Client: The target is the bacterial reactive intermediate deaminase TdcF: MKREVVRVEPISTWLERWKAPASVVTCAGNMVFVSGLPPFDPATGEIAAGASIERQSELVMEQLKLCLVTAGASLDSVMKCNVFCTSAKHFATFNAVYARYFPKDPPTRIFVCIPEWTGPFDVEIDCIAMV

The starting binder is a 120-residue nanobody: QVQLQESGGGLVQPGGSLRLSCAASGLIDSILSMSWYRQAPGKERELVATTAWNIDATQYADSVKGRFTISRDNAKNTVSLQMNSLKPEDTAVYYCNLRARVSGQAQAYWGQGTQVTVSS

Here is the predicted structure of the unmutated complex.
């Protein structure tokens, strides 16, 4: 079983500018792994620092969907999501956005609040999918 | 060798329509996805639309949702982009992108680009 790297533009280019030592997507066999990514502003390629929680949530979910589709998968392929945020007060707002992408039979999930965070953003999500 | 043949660009008035087409040929093990990107002068290349190849999954840029439709013909290894209600800001070179396994490796291939110009 060979591990393959799948670039997803423009996200892969933006991540390289940051010199982050991570691939956006990897695949092996029928498994697809999508990196946790900051909410990039698609107009600028910069982290959407200061955007509302709703907007940051929309950006990370749209990025997740693009990564999956580029790898030949879909949101329906997702088995597990890991969600990280800066405060429990964001839970309801994030869930309202998230439910738009998983309206039926959602994947397994963990939602965790982190007391300290290195980036200027409030929400991050990764996933594992099977095709 | 893998080749992408793009067609369908041109000059159109605001509110008009165009249909872009891109056919992939050569020895391809499997296609993962096909996509359309665009680049206007002085701007970075941006995603327009993408489709997974073997399942019904698509993604559109916000700026084109409701106006553009990506579709595929798996038998001909062809992706199309129907562009309706065109605006001057849609003016760009449009590039086909293929994500495929070739000789056991996932690789990306880009078309040469086709100009779309929307002007009054």
């Amino acid at each position: 079983m060979k591990r393959e790297v799948v670039r997803v533009e423009p996200i892969s280019t933006w991540l390289e500018r940051w010199k982050a030592p991570a691939s956006v997507v990897t695949c092996a066999g029928n498994m697809v792994f999508v990196s946790g990514l900051p909410p990039f502003d698609p107009a600028t390629g910069e982290i959407a620092a200061g955007a509302s929680i709703e907007r940051q949530s929309e950006l990370v979910m749209e990025q997740l969907k693009l990564c999956l589709v580029t790898a030949g998968a879909s949101l329906d392929s997702v088995m597990k999501c890991n969600v990280f945020c800066t405060s429990a007060k964001h839970f309801a707002t994030f869930n309202a956005v998230y439910a738009r992408y998983f309206p039926k039979d959602p994947p397994t999930r963990i939602f965790v609040c982190i007391p300290e965070w290195t980036g200027p953003f409030d929400v991050e999500i990764d996933c594992i999918a099977m095709v | 060798q893998v080749q992408l043949q793009e067609s369908g660009g041109g000059l159109v008035q605001p509110g008009g329509s165009l249909r872009l087409s891109c056919a992939a040929s050569g020895l391809i093990d499997s296609i993962l996805s096909m996509s359309w990107y665009r680049q206007a002068p002085g701007k970075e290349r941006e995603l327009v639309a993408t489709t997974a190849w073997n399942i019904d999954a698509t993604q559109y840029a916000d700026s084109v949702k409701g106006r553009f439709t990506i579709s595929r013909d798996n038998a001909k290894n062809t992706v199309s982009l129907q562009m309706n209600s065109l605006k001057p800001e849609d003016t760009a070179v449009y590039y086909c992108n293929l994500r495929a396994r070739v000789s056991g490796q996932a690789q990306a291939y880009w078309g040469q680009g086709t100009q779309v110009t929307v002007s009054s």

How does it sit on the target?

Consultant: The complexes are computed models, so every structure and outcome here is a prediction, not a measurement. Numbering is sequential along each chain, not by an antibody scheme.

In the binding loop CDR1, Ser33 hydrogen-bonds to the backbone of target Thr70, near the end of a helix. From CDR2, Thr50 and Gln59 lie against that helix, while Ala52, Ile55 and Ala57 cover the following target loop, Gly72 to Ser74. In CDR3, Arg99 bonds to the backbone of target Arg7, and Arg101 and Ala106 meet target Glu4. From the framework, Tyr37, Glu44 and Leu47 contact target Glu9, Arg17 and Leu66, respectively.

Each step is compared with the reference, the best design so far.

Client: Does changing binder Leu32 to Lys, in CDR1, favour or disfavour binding?

Consultant: It disfavours predicted binding. Both side chains only graze target Val69 to Gly72, and elsewhere binder Arg101 stops packing against target Glu4. A charge may be a poor fit where a hydrophobic residue sat.

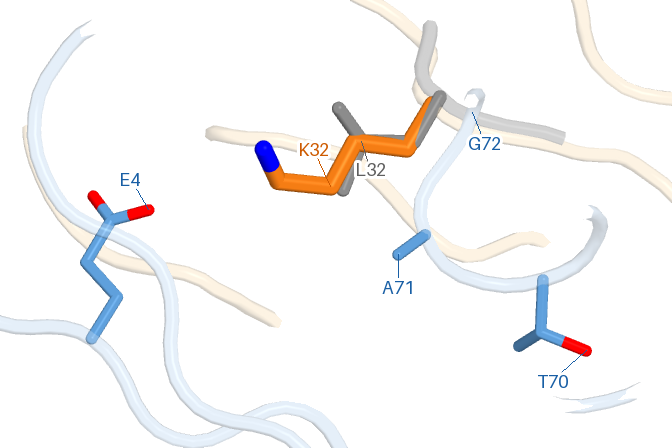
Binder Leu32 to Lys with target Glu4, Thr70, Ala71 and Gly72, showing the old side chain in gray, the new in orange and the target residues in blue. Here and below, any dashes link polar atoms that lie close in one sampled model; only those that persist from model to model count as bonds in the text.

Client: Does Ala57 to Pro, in CDR2, help, hurt or make no difference?

Consultant: It hurts badly in the prediction. Alanine rests against target Ser74, whereas the variant has no reliable placement. Proline restricts the backbone and removes its amide hydrogen, which may distort CDR2.

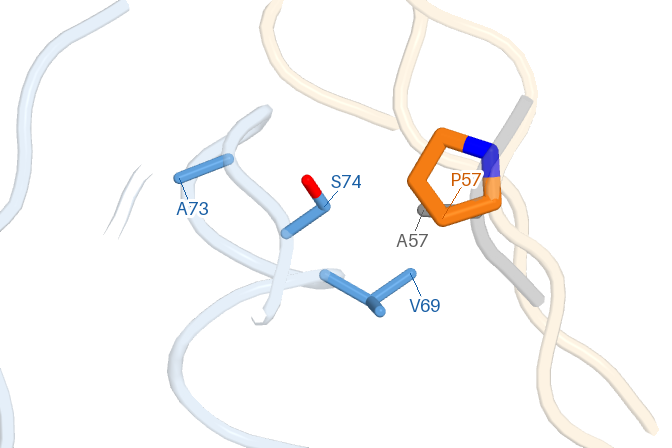
Binder Ala57 to Pro, with target Val69, Ala73 and Ser74.

Client: Does the Ala52 to Gly variant lose affinity?

Consultant: Yes, a large loss is predicted. This CDR2 alanine lies against target Gly72, and with glycine the binding arrangement is uncertain. The missing methyl group and a looser backbone could both contribute.

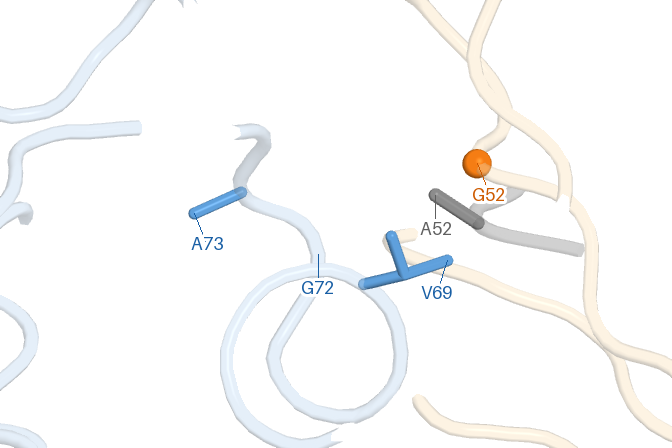
Binder Ala52 to Gly, with target Val69, Gly72 and Ala73.

Client: Is Thr51 to Phe a stronger binder, a weaker one or unchanged?

Consultant: Much weaker, as modelled, with no dependable pose. The threonine hardly reaches target Val69, so the bulky ring may be disturbing CDR2 itself.

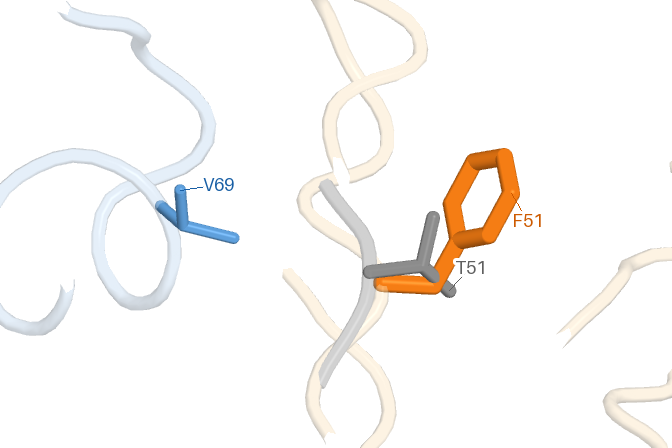
Binder Thr51 to Phe, laid onto the reference pose, with target Val69.

Client: Compared with the reference, does Leu32 to Ser improve binding?

Consultant: No, predicted binding declines sharply, and the nanobody cannot be placed with confidence. Since leucine only skims the end of the target helix, its hydrophobic bulk may serve to support the shape of CDR1.

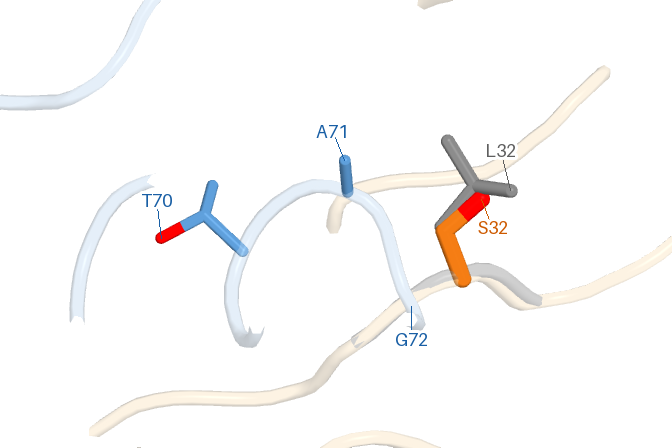
Binder Leu32 to Ser, laid onto the reference pose, with target Thr70, Ala71 and Gly72.

Client: Is Arg101 to Ser, in CDR3, favourable for binding?

Consultant: It is predicted to be unfavourable. Arginine packs against Glu4 on a target strand and forms a salt bridge with it, while serine makes no lasting contact. Binder Ala106 gains a backbone hydrogen bond to that glutamate, apparently too little to replace the charge pair.

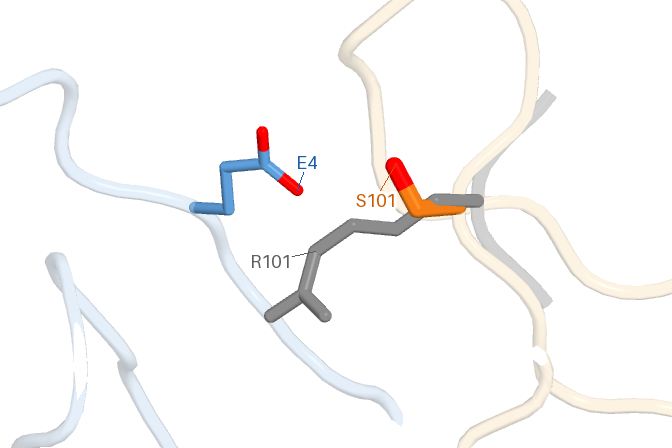
Binder Arg101 to Ser, with target Glu4.

Client: How would you rate Ser33 to Tyr?

Consultant: It hurts modelled binding severely. Serine fits against target Thr70 and bonds to its backbone, but tyrosine yields no trustworthy complex. There is probably no room for a ring so close to the helix.

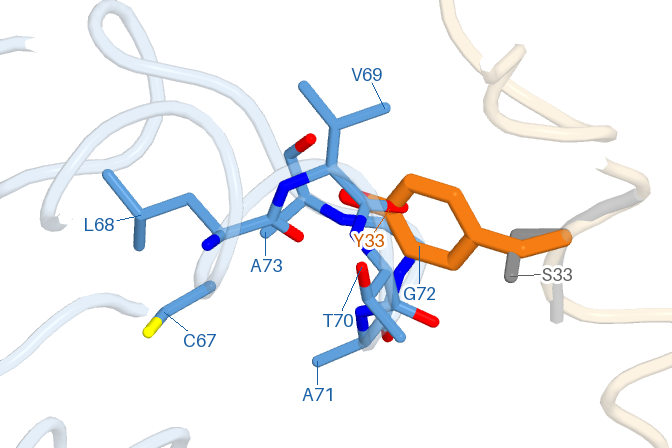
Binder Ser33 to Tyr, laid onto the reference pose, with target Cys67 through Ala73.

Client: Does Thr50 to Pro cost affinity?

Consultant: Yes, a great deal of predicted affinity is lost. Threonine leans on target Val69, while the variant's position is unresolved. Proline may disrupt the backbone leading into CDR2.

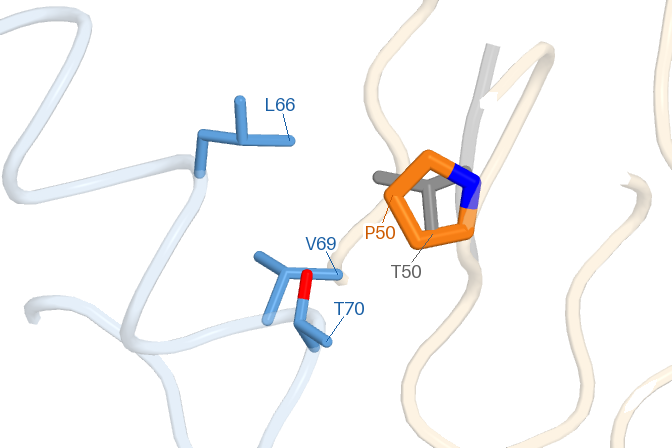
Binder Thr50 to Pro, with target Leu66, Val69 and Thr70.

Client: Where does Arg101 to Asn fall: stronger, weaker or no change?

Consultant: Far weaker in the prediction, with no convincing pose. Like serine, neutral asparagine cannot reproduce the salt bridge to target Glu4, which suggests that the charge matters. The contacts do not explain why it fares worse than serine.

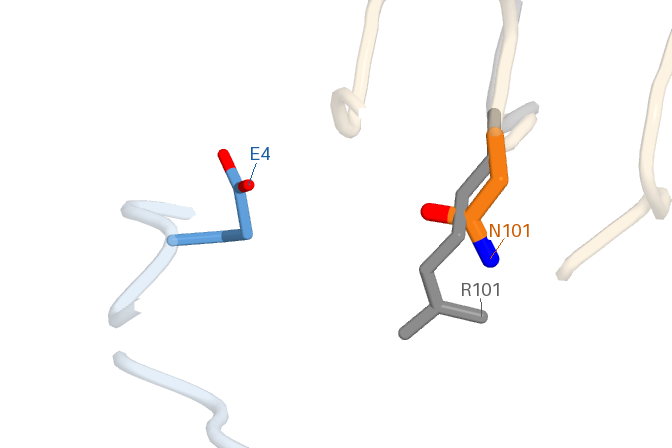
Binder Arg101 to Asn, with target Glu4.

Client: Does Ile55 to Lys, in CDR2, improve on the reference?

Consultant: Yes, predicted binding improves, and this becomes the reference. Isoleucine touches target Ala73 and Ser74; lysine keeps the first and trades the second for Val131, the target's last residue. Its long chain may suit that reach, perhaps helped by the terminal carboxylate, though no salt bridge is modelled. Elsewhere, binder Thr50 gains packing with target Leu66, binder Gln59 bonds to that leucine's backbone, and binder Trp110 meets target Glu9.

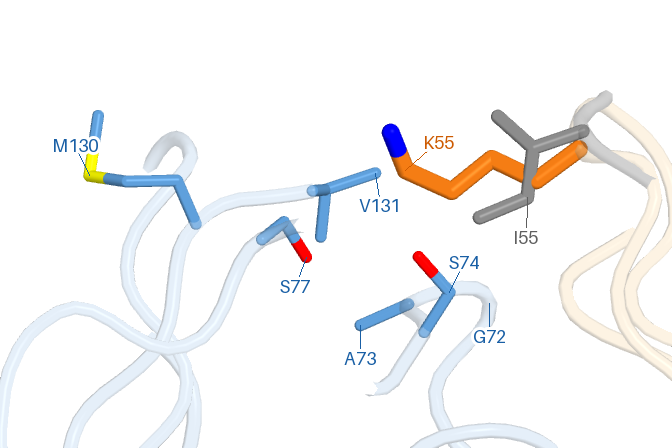
Binder Ile55 to Lys, with target Ala73, Ser74, Met130 and Val131.

Client: With Lys55 in place, does Ala57 to Phe favour binding?

Consultant: It strongly disfavours computed binding. Alanine's fit against target Ser74 gives way to an uncertain pose. Together with the proline result, this suggests a need for a small residue with an ordinary backbone.

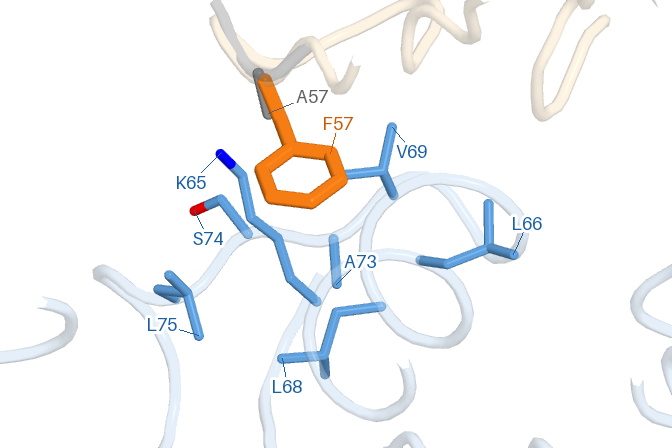
Binder Ala57 to Phe, laid onto the reference pose, with target Lys65, Val69, Ser74 and Leu75.

Client: Is Leu32 to Val helpful, harmful or neutral?

Consultant: Helpful, by prediction, so Val32 joins Lys55 in the reference. Valine packs against target Ala71, which leucine only brushed. Given lysine and serine, a compact hydrophobic residue seems to fit best.

Other contacts shift both ways. Binder Lys65 gains a salt bridge to target Glu62, although binder Asp62 brings a like charge near it. The recently gained contacts of binder Gln59 and Trp110 drop out.

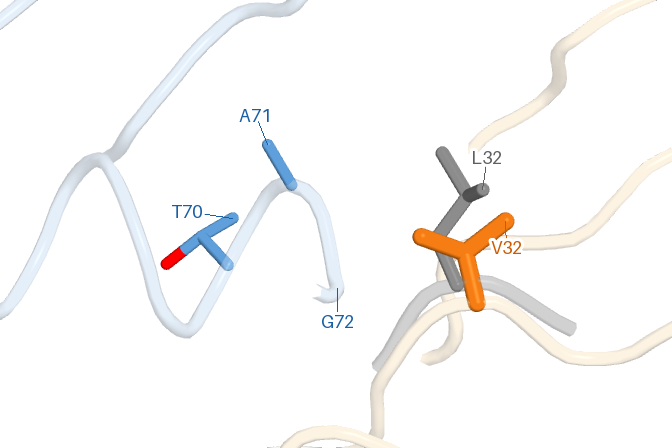
Binder Leu32 to Val, with target Thr70, Ala71 and Gly72.

Client: Is affinity lost with Ala52 to Leu?

Consultant: Yes, the expected loss is large, and no clear pose emerges. Leucine probably crowds the spot where alanine meets target Gly72. With glycine also faring badly, a methyl group looks like the preferred size.

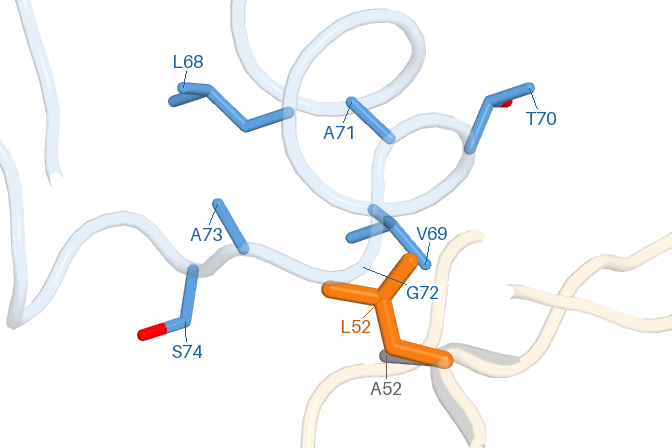
Binder Ala52 to Leu, laid onto the reference pose, with target Leu68 through Ser74.

Client: Would you class Arg99 to Asn, in CDR3, as stronger, weaker or unchanged?

Consultant: Stronger, as predicted, and Asn99 is carried forward. Arginine packs against target Val6 and Thr70 and bonds to the backbone of target Arg7, whereas asparagine scarcely reaches them. A salt bridge from binder Asp62 to target Arg55 also disappears. These losses do not explain the gain, but removing a positive charge near target Arg7 might.

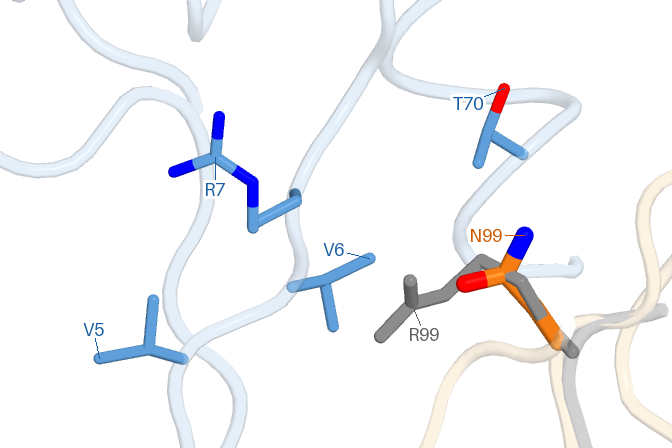
Binder Arg99 to Asn, with target Val5, Val6, Arg7 and Thr70.

Client: Does Gln105 to Glu bind better than this reference?

Consultant: No, predicted binding is on a par, so the reference stays. This CDR3 glutamine lies at the fringe of target Lys2 and Glu4, and glutamate forms a salt bridge with the lysine. The cost of shedding water, or the nearby negative charge, may cancel the benefit.

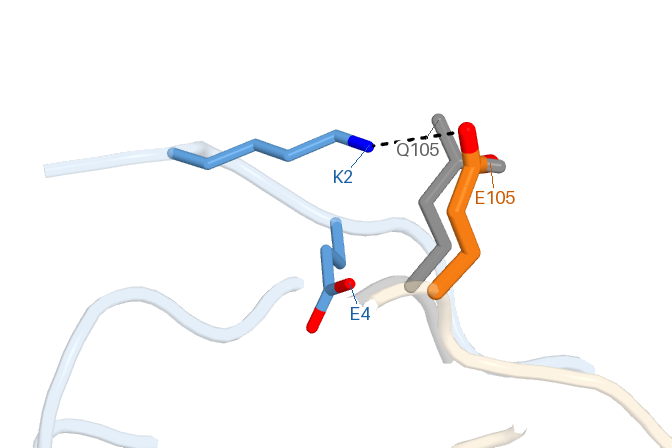
Binder Gln105 to Glu, with target Lys2 and Glu4.

Client: Does Ala106 to Ile favour or disfavour binding?

Consultant: It does neither in the models, and alanine stays. Isoleucine preserves the packing and backbone hydrogen bond with target Glu4 and adds contact with target Val6 and Cys27. There seems to be room here, but little reward for filling it.

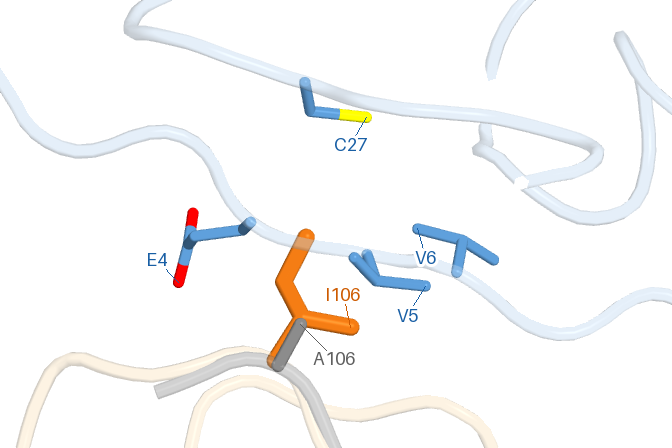
Binder Ala106 to Ile, with target Glu4, Val5, Val6 and Cys27.

Client: How does Gly104 to Phe rate?

Consultant: Neutral for predicted binding, so the substitution is not kept. Both residues make only glancing contact with target Glu4, suggesting that the ring finds nothing to settle against from this part of CDR3.

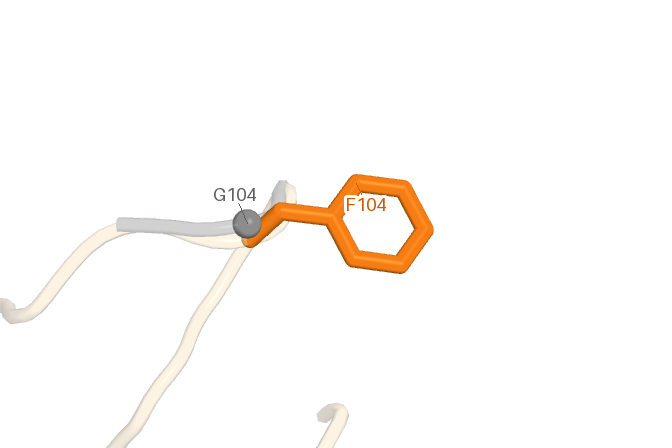
Binder Gly104 to Phe, with no target residue near enough to be drawn.

Client: Does the Asn99 to Trp variant lose affinity?

Consultant: No, predicted affinity is preserved, and asparagine remains. Tryptophan turns faint contacts into packing against target Val6 and Arg7, with a hydrogen bond to the latter's backbone. Two very different neutral residues do about equally well, which fits the idea that arginine's charge is the drawback.

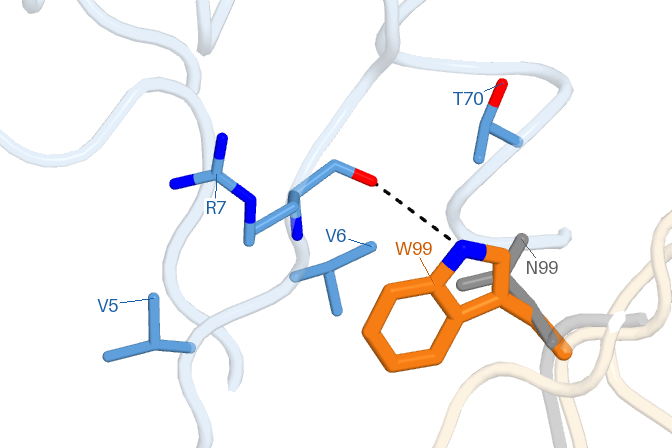
Binder Asn99 to Trp, with target Val5, Val6, Arg7 and Thr70.

Client: Which design comes out best overall?

Consultant: The one combining Leu32 to Val, Ile55 to Lys and Arg99 to Asn. It is predicted to bind far better than the start, with a confidently modelled interface. Its sequence is: QVQLQESGGGLVQPGGSLRLSCAASGLIDSIVSMSWYRQAPGKERELVATTAWNKDATQYADSVKGRFTISRDNAKNTVSLQMNSLKPEDTAVYYCNLNARVSGQAQAYWGQGTQVTVSS

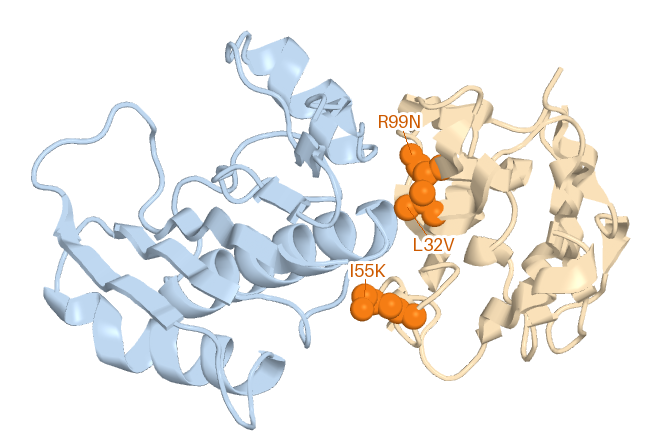
The whole final complex, with the target pale blue, the binder pale orange and the side chains that differ from the start as orange spheres.

Client: What does this target want from a binder?

Consultant: The predictions favour small binder residues around the target's helix end and following loop: Val32 on target Ala71, Ser33 on target Thr70, Thr50 on target Leu66 and Val69, and alanines at 52 and 57 on target Gly72 and Ser74. They favour long, positive side chains at 55, reaching target Val131, and at 101, pairing with target Glu4, but a neutral one at 99.

Binder Gln59 hydrogen-bonds to the helix, and framework Tyr37, Glu44, Leu47 and Trp110 extend the modelled interface, though no substitution tests them. The changes at binder positions 104 to 106 are tolerated without gain.

On the binder, the predictions argue against bulky residues at 33, 51, 52 and 57, proline at 50 or 57, glycine at 52, lysine or serine at 32, and losing the positive charge at 101.